Any protein that settles on a mixed surface of greasy, polar and charged groups has a chemical problem to solve: burying hydrocarbon is rewarding, but every polar group stripped of water needs a new partner. The site considered here, built from strands, loops and a helix, posed that problem on the protein-export chaperone SecB from Flavobacteriaceae.

Target sequence: MALSQFQFLGYKILKSIIELDETISENSGLEIGFKTSGTVNKNDLTFDLNLSVIIKNSENTLNIEINSLGNFKFEPVDDIDDISNFFYLNASAILFPYIRAYIGTLTNLSGLKAINLPTLNLTNLAEDLKKNTIILN

The starting design was a 70-residue minibinder for which no reliable bound arrangement could be predicted.

Starting sequence: SELLSEADILELARELARYFGRQDPAAVEAFADLVRELREQGVRRDAIRIERIDLGNGSLRVEIEITPRQ

Modelled complex:
């Protein structure tokens, strides 16, 4: 029985930065970037996923940075040093909707038009996450 | 470490609303809901730093930082 025994313990927003120029109120040409990294603890069987979202407009009058953390627990795996891409895909798919909702809420509350993150190709995000994940004892 | 009380939530919400120039009661309550979400994430009062930085010429930066706990 190798079905996912992957438990989401919760998430936290670690940092929210909104920079805006009050003299220019229009948003045009948004560029949205994502960075992921992670930490697997072999002894605790936990996974911490860091997801950062950076949003800028073409005029450089808006800059948003959101740093978040997702906490997961997982069941023992056959090879902890070669964890499946499916692991990272699932973790990313669980965390991302919460961060999307947070950003939409925060941007609306700050007086901006709400920014809804686009649907992402989570496969690419998961591949980057795997590359940026360290495994600790 | 201090748990977020309802009074702490409203204090932080009013601070955020003031920083963004959105001090009407509805905006304050909406910011309070955002801060209550941090409480549901297990964030304590002493882990929260909120800062407004006036960048000049009407530009501003608002930072919300949460220090992780072990």
């Amino acid at each position: 029985m190798a079905l996912s025994q992957f438990q989401f313990l919760g998430y936290k927003i670690l940092k929210s930065i909104i920079e805006l120029d009050e003299t220019i109120s229009e948003n045009s040409g948004l560029e949205i970037g994502f960075k992921t990294s992670g930490t697997v603890n072999k002894n605790d069987l936990t996974f911490d996923l860091n997801l950062s979202v950076i949003i800028k407009n073409s005029e450089n009058t808006l800059n948003i940075e959101i740093n978040s953390l997702g906490n997961f627990k997982f069941e023992p795996v056959d090879d902890i040093d070669d964890i499946s891409n499916f692991f990272y895909l699932n973790a990313s798919a669980i965390l991302f909707p919460y961060i999307r909702a947070y950003i939409g809420t925060l941007t609306n509350l700050s007086g901006l038009k709400a920014i809804n993150l686009p649907t992402l190709n989570l496969t690419n995000l998961a591949e980057d996450l795997k590359k940026n994940t360290i495994i600790l004892n | 470490s201090e748990l977020l009380s309802e009074a702490d939530i409203l204090e932080l919400a009013r601070e955020l609303a003031r920083y963004f120039g959105r001090q009407d009661p509805a905006a304050v309550e909406a910011f309070a809901d955002l801060v209550r979400e941090l409480r549901e994430q297990g964030v304590r009062r002493d882990a929260i730093r909120i800062e407004r930085i006036d960048l000049g010429n009407g530009s501003l930066r608002v930072e919300i930082e949460i220090t992780p706990r072990q």

All structures and binding effects described here were computed, not measured. Each design was made from the baseline, meaning the best design up to that point, and compared with it. Edited positions always belong to the binder.

The first design changed P to L at position 68, and it was predicted to boost binding. Whereas the starting design had no dependable placement, L68 lay against the target's K12 and L14, reaching from a loop just past the binder's second strand. Leucine offers a branched hydrocarbon surface suited to another leucine and to the stem of a lysine, and it lifts proline's restriction on the backbone. Either property may have helped. This design became the baseline.

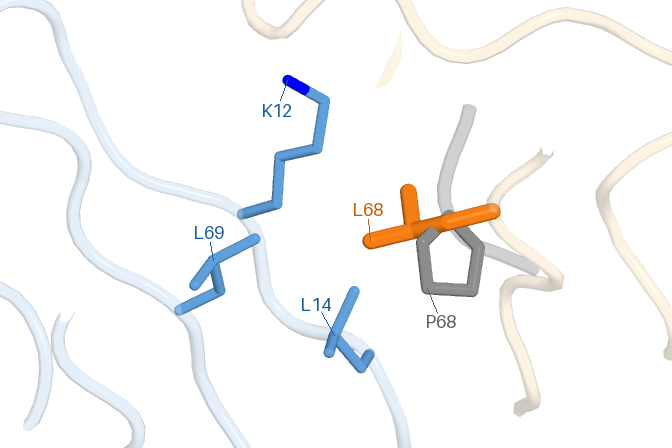
P to L at position 68 is shown with target residues K12, L14 and L69, with the old side chain in gray, the new one in orange and the target's residues in blue. In every panel, a dashed line is a polar contact in that particular model; the text goes by what most predictions agree on, which may be fewer bonds.

Changing S to R at position 59, in the second strand, was predicted to strengthen binding greatly. The serine had only grazed the target's L20 and D21. Arginine formed salt bridges with the target's E19 and D21 and donated a hydrogen bond to the backbone of its N60. A long, positively charged side chain with several hydrogen-bond donors suits such an acidic patch, which probably explains the size of the gain. The edit was carried forward.

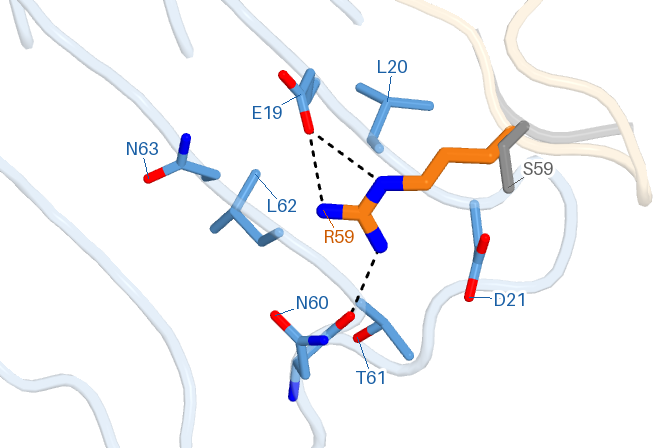
S to R at position 59 is shown among target residues including E19, D21 and N60.

Next door, L to F at position 60 was favored by the calculation. The leucine had made a backbone hydrogen bond with the target's L20. Phenylalanine kept that bond and added side-chain packing against the target's L20 and E22, suggesting that the broad ring covered surface the leucine had missed. Elsewhere, the binder's R52 gained a salt bridge to the target's E22, and its R59 came to rest against the target's T61. F60 joined the baseline.

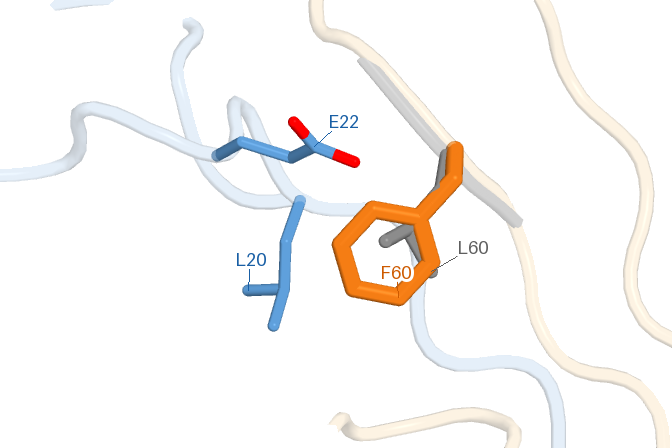
L to F at position 60 is shown beside target residues L20 and E22.

The fourth design combined L to Y at position 38, E to D at position 40, E to S at position 51 and I to V at position 66, and together they were predicted to boost binding. In the binder's second helix, L38 had made no lasting contact, whereas Y38 packed against the target's I13 and Y102 and hydrogen-bonded to its S16 and Y102. Tyrosine fits such a mixed pocket because it carries a hydroxyl on a largely nonpolar ring.

Positions 40 and 51 had no persistent target contact before or after, and V66 preserved the isoleucine's backbone bond and packing with the target's L14. The tyrosine was thus the likeliest contributor, although no design isolated it. All four edits passed into the baseline.

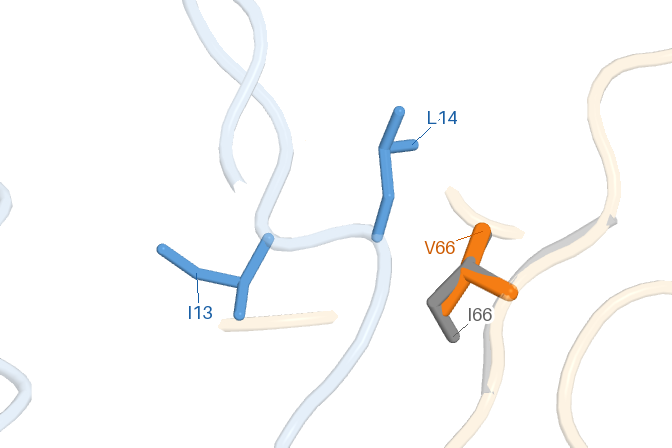
I to V at position 66 is shown with target residues I13 and L14.

With G to R at position 58, predicted binding was essentially unchanged. This loop residue kept its backbone hydrogen bond to the target's E22, and the new side chain lay against the target's T23. The binder's R22 gained a hydrogen bond to the backbone of the target's N108, while its R59 lost packing on the target's E19. The added contacts brought no net advantage, and the baseline stood.

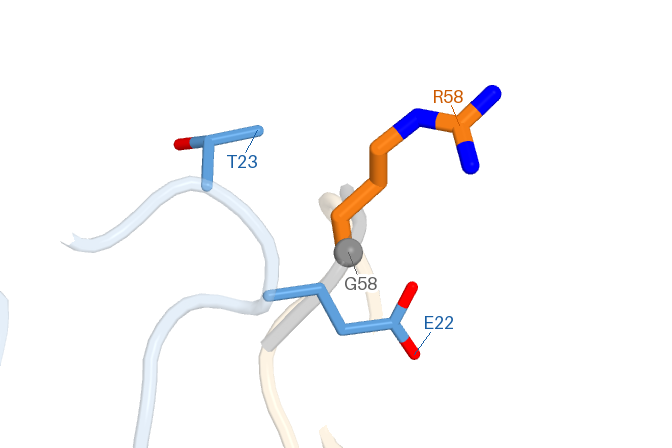
G to R at position 58 is shown near target residues E22 and T23.

The sixth design introduced Y to D at position 38, V to Y at position 62, E to Q at position 65 and V to T at position 66. The calculation strongly disfavored it, and the binder could no longer be placed reliably on the target. In the baseline, Y38 had engaged the target's I13, S16 and Y102, while the binder's V62 and V66 had made backbone bonds with the target's I18 and L14. The binder's E65 had only brushed the target's L14 and K15.

Putting a short, charged aspartate in place of a packed ring could have been costly, as could a much bulkier residue at position 62 or a hydroxyl at position 66. Without a bound structure to inspect, the blame could not be divided, and the set was discarded.

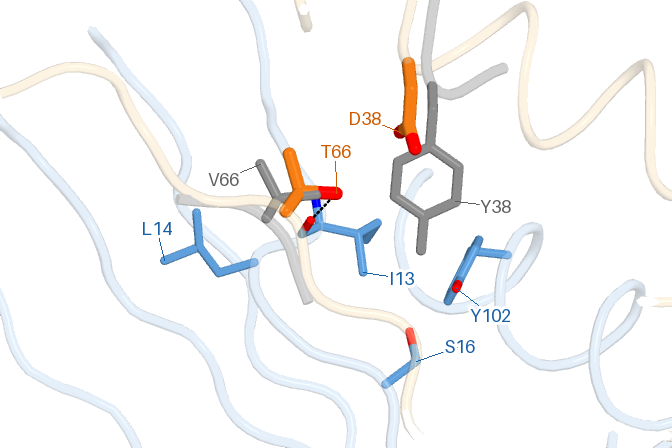
Y to D at position 38 and V to T at position 66 are shown with target residues I13, L14, S16 and Y102.

Trimming I to V at position 64 made no appreciable difference to predicted binding. The backbone hydrogen bond from this strand position to the target's S16 survived, but side-chain packing on that serine disappeared, and the binder's L34 gained contact with the target's T105. Isoleucine's extra carbon seemed dispensable, but with nothing gained, I64 stayed.

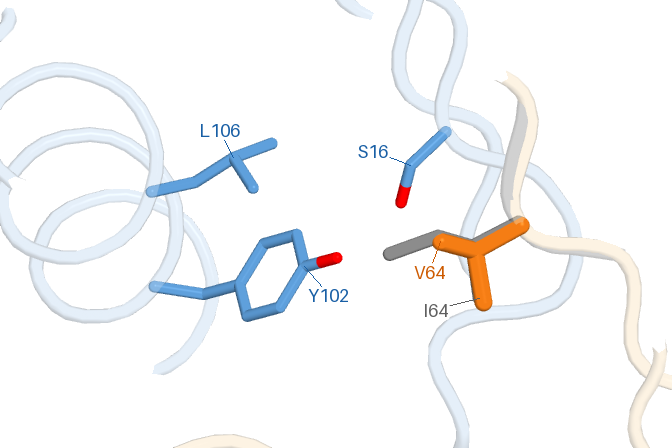
I to V at position 64 is shown with target residues S16, Y102 and L106.

The calculation was similarly indifferent to R to I at position 22, in the loop after the binder's first helix. Arginine had hydrogen-bonded to the backbone of the target's L109, whereas isoleucine rested against the target's S110. The binder's R59 also lost its packing on the target's E19. Exchanging a polar contact for a nonpolar one appeared to matter little here, and the edit was not kept.

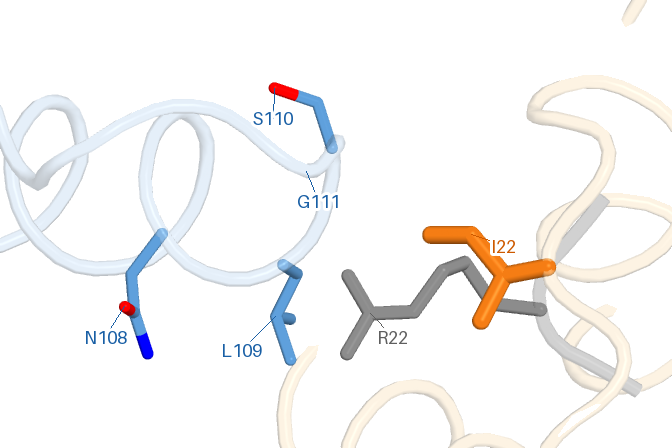
R to I at position 22 is shown beside target residues N108 to G111.

The ninth design carried F to H at position 20, R to Q at position 22, R to Q at position 61 and E to F at position 63, a combination predicted to weaken binding. In the first helix, F20 had packed on the target's I18 and S110. Histidine retained S110 and hydrogen-bonded to it, but lost the isoleucine. The binder's Q61 replaced a salt bridge to the target's E19 with a hydrogen bond and lost contact with the target's I17. The binder's Q22 and F63 preserved their predecessors' contacts with the target's L109 and I17, respectively.

Elsewhere, the binder's V43 reached the target's K12, but its Y38 and I64 lost their side-chain contacts with the target's S16, and its R59 stopped packing on the target's D21. Reduced nonpolar contact and a lost charge pair were plausible causes, though neither was isolated. The baseline was retained.

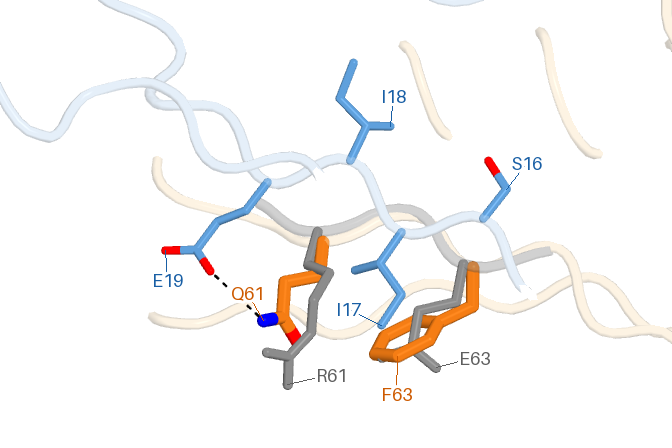
R to Q at position 61 and E to F at position 63 are shown along target residues S16 to E19.

Another design brought together Q to H at position 41, L to I at position 55, R to I at position 59 and F to V at position 60, and it was predicted to diminish binding. In the second helix, Q41 had packed on the target's Y11 and K12 and hydrogen-bonded to the backbone of its I13, but histidine kept only Y11. The binder's I55 touched the target's E19 as the leucine had.

The binder's I59 still lay against the target's E19 and D21, but could supply neither the salt bridge nor the hydrogen bond to the target's N60, and it lost contact with the target's T61. The smaller V60 kept its backbone bond but no longer packed on the target's L20. Further off, the binder's Y38 lost its bond to the target's S16, while its R22 and L34 picked up the target's N108 and L106. The losses at positions 59 and 60 agreed with the earlier single edits there, although position 41 may also have contributed. None of these edits was kept.

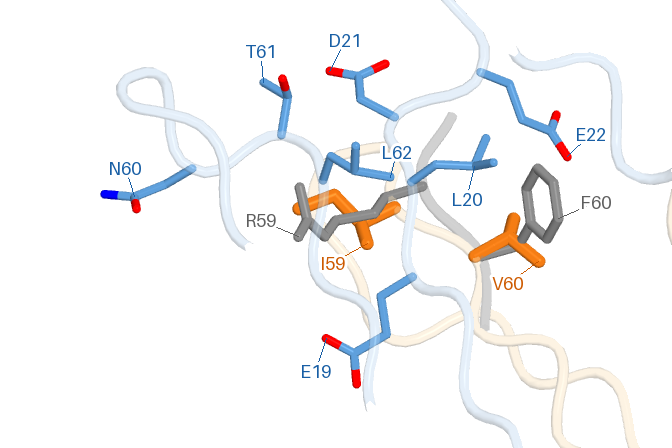
R to I at position 59 and F to V at position 60 are shown with target residues including E19, L20, D21, E22 and N60.

R to S at position 22 left predicted binding about where it was. The short serine gave up the hydrogen bond to the target's L109 and made no lasting contact of its own, while the binder's V43 gained packing on the target's K12. The arginine's bond was evidently worth little, perhaps because water could substitute for it. The baseline did not change.

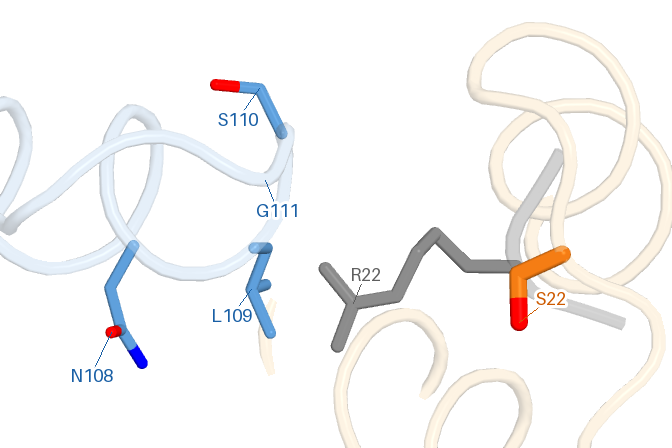
R to S at position 22 is shown near target residues N108 to G111.

Shortening E to D at position 63 was neutral in the calculation. Glutamate had packed on the target's I17, whereas aspartate only skimmed the target's S16 and I17. That side-chain contact seemed to contribute little, and E63 remained.

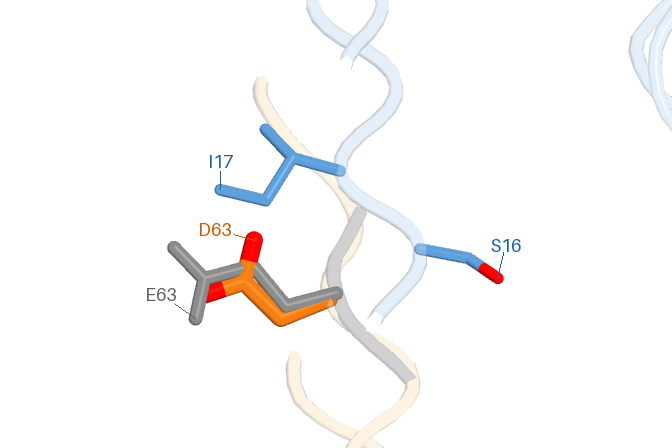
E to D at position 63 is shown with target residues S16 and I17.

R to H at position 61 was neither favored nor disfavored. Histidine kept the packing on the target's I17 but lost both the packing and the salt bridge with its E19. Since the binder's R59 still paired with that glutamate, a second positive partner may have been redundant. This also cautioned against blaming the ninth design's decline on the same salt bridge alone. R61 stayed in place.

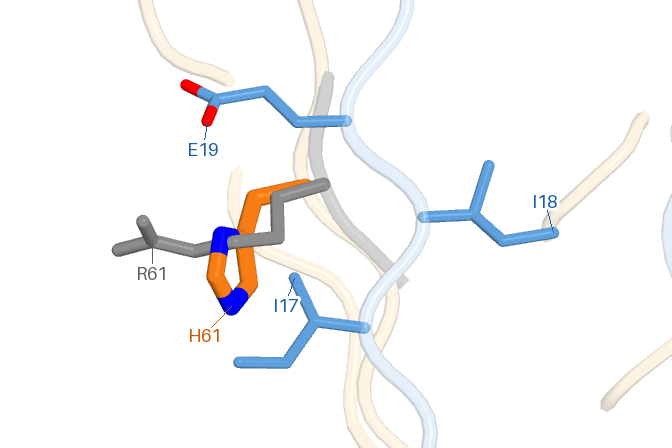
R to H at position 61 is shown beside target residues I17, I18 and E19.

For V to T at position 62, the calculation showed no clear shift. Threonine, which resembles valine in shape and also suits strands, maintained the backbone bond to the target's I18. The binder's R59 gained a salt bridge to the target's D21 while losing packing on the target's E19 and T61, and its R52 lost the salt bridge to the target's E22. These rearrangements may have offset one another, and V62 was retained.

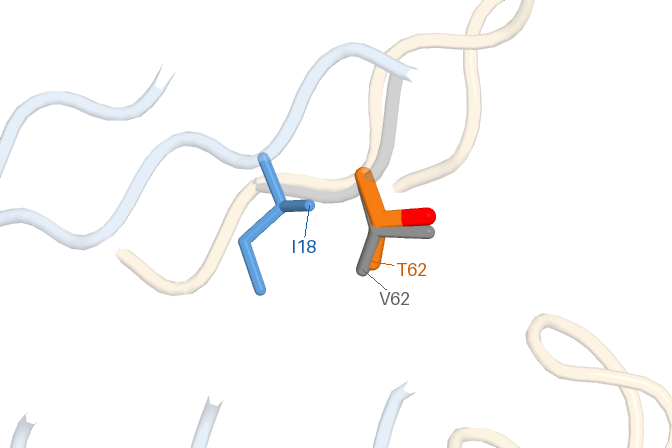
V to T at position 62 is shown with target residue I18.

On its own, R to Q at position 22 had no evident effect on predicted binding. In place of arginine's bond to the target's L109, glutamine made only glancing contact with the target's L109, S110 and G111. This tolerance made it an unlikely sole cause of the ninth design's decline. The baseline again stood.

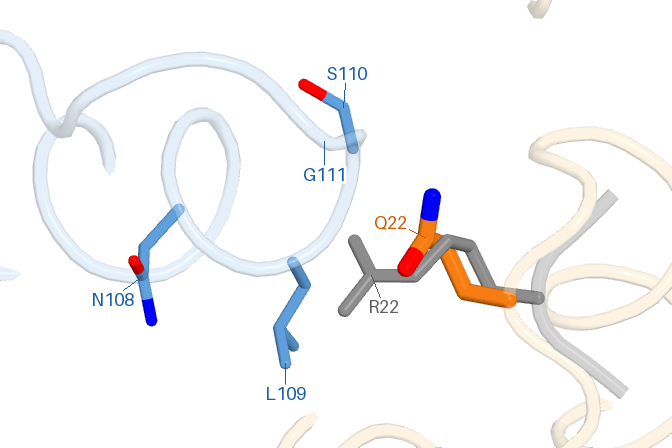
R to Q at position 22 is shown next to target residues N108 to G111.

Predicted binding also held level with G to S at position 58. Serine preserved the backbone bond to the target's E22, while the binder's R59 lost its packing on the target's E19. As with arginine at this position, the useful contact appeared to come from the main chain, and the edit was not adopted.

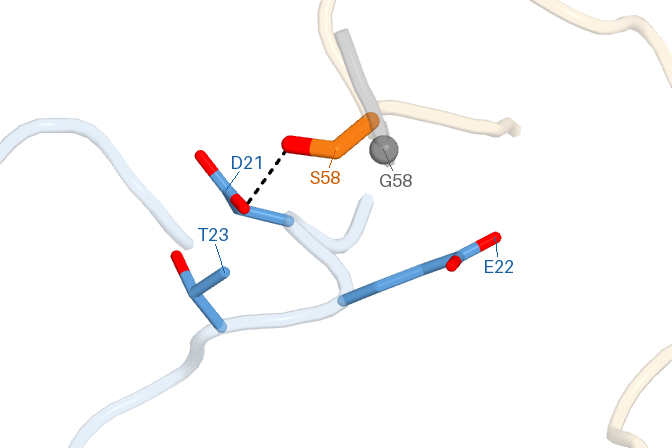
G to S at position 58 is shown near target residues D21, E22 and T23.

The best design overall was therefore the fourth, which differed from the start by Y38, D40, S51, R59, F60, V66 and L68. It had a confidently modelled interface and was predicted to bind far more strongly than the starting design.

Final sequence: SELLSEADILELARELARYFGRQDPAAVEAFADLVREYRDQGVRRDAIRISRIDLGNGRFRVEIEVTLRQ

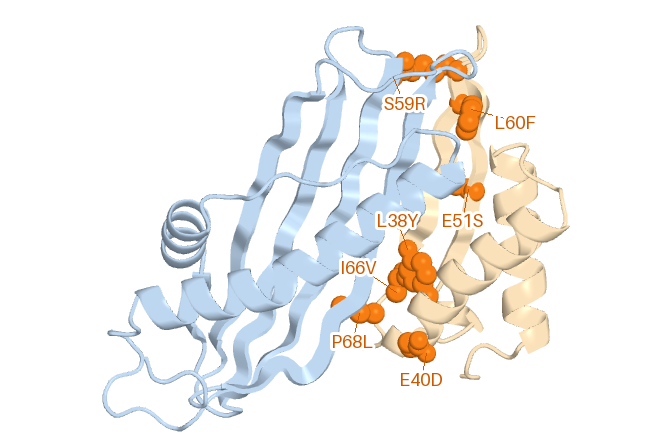
The whole final complex is shown with the target in pale blue, the binder in pale orange and the side chains that differ from the start as orange spheres.

For this target, the predictions favored a binder that laid a strand along the target's own, with binder positions 58, 60, 62, 64 and 66 making backbone hydrogen bonds to the target's E22, L20, I18, S16 and L14. The best-supported side chains were a long, positive arginine at position 59 facing the target's E19 and D21, an aromatic ring at position 60 over the target's L20, and a leucine at position 68 against the target's K12 and L14.

The binder's helices supplied the other side of the modelled interface. Y38 offered a ring and hydroxyl to the target's I13, S16 and Y102, Q41 bonded to the backbone of the target's I13, and nonpolar F20, F31 and L34 covered the target's I18, Y102, L109 and S110. These assignments rested on contacts and, in part, on grouped edits, so they were less certain. Binder positions 22, 58 and 61 to 64 tolerated the single edits tried without predicted gain. The calculations argued against combinations that removed the charge at position 59, shrank or made polar the aromatic residues at positions 20, 38 and 60, or gave up the hydrogen bond at position 41.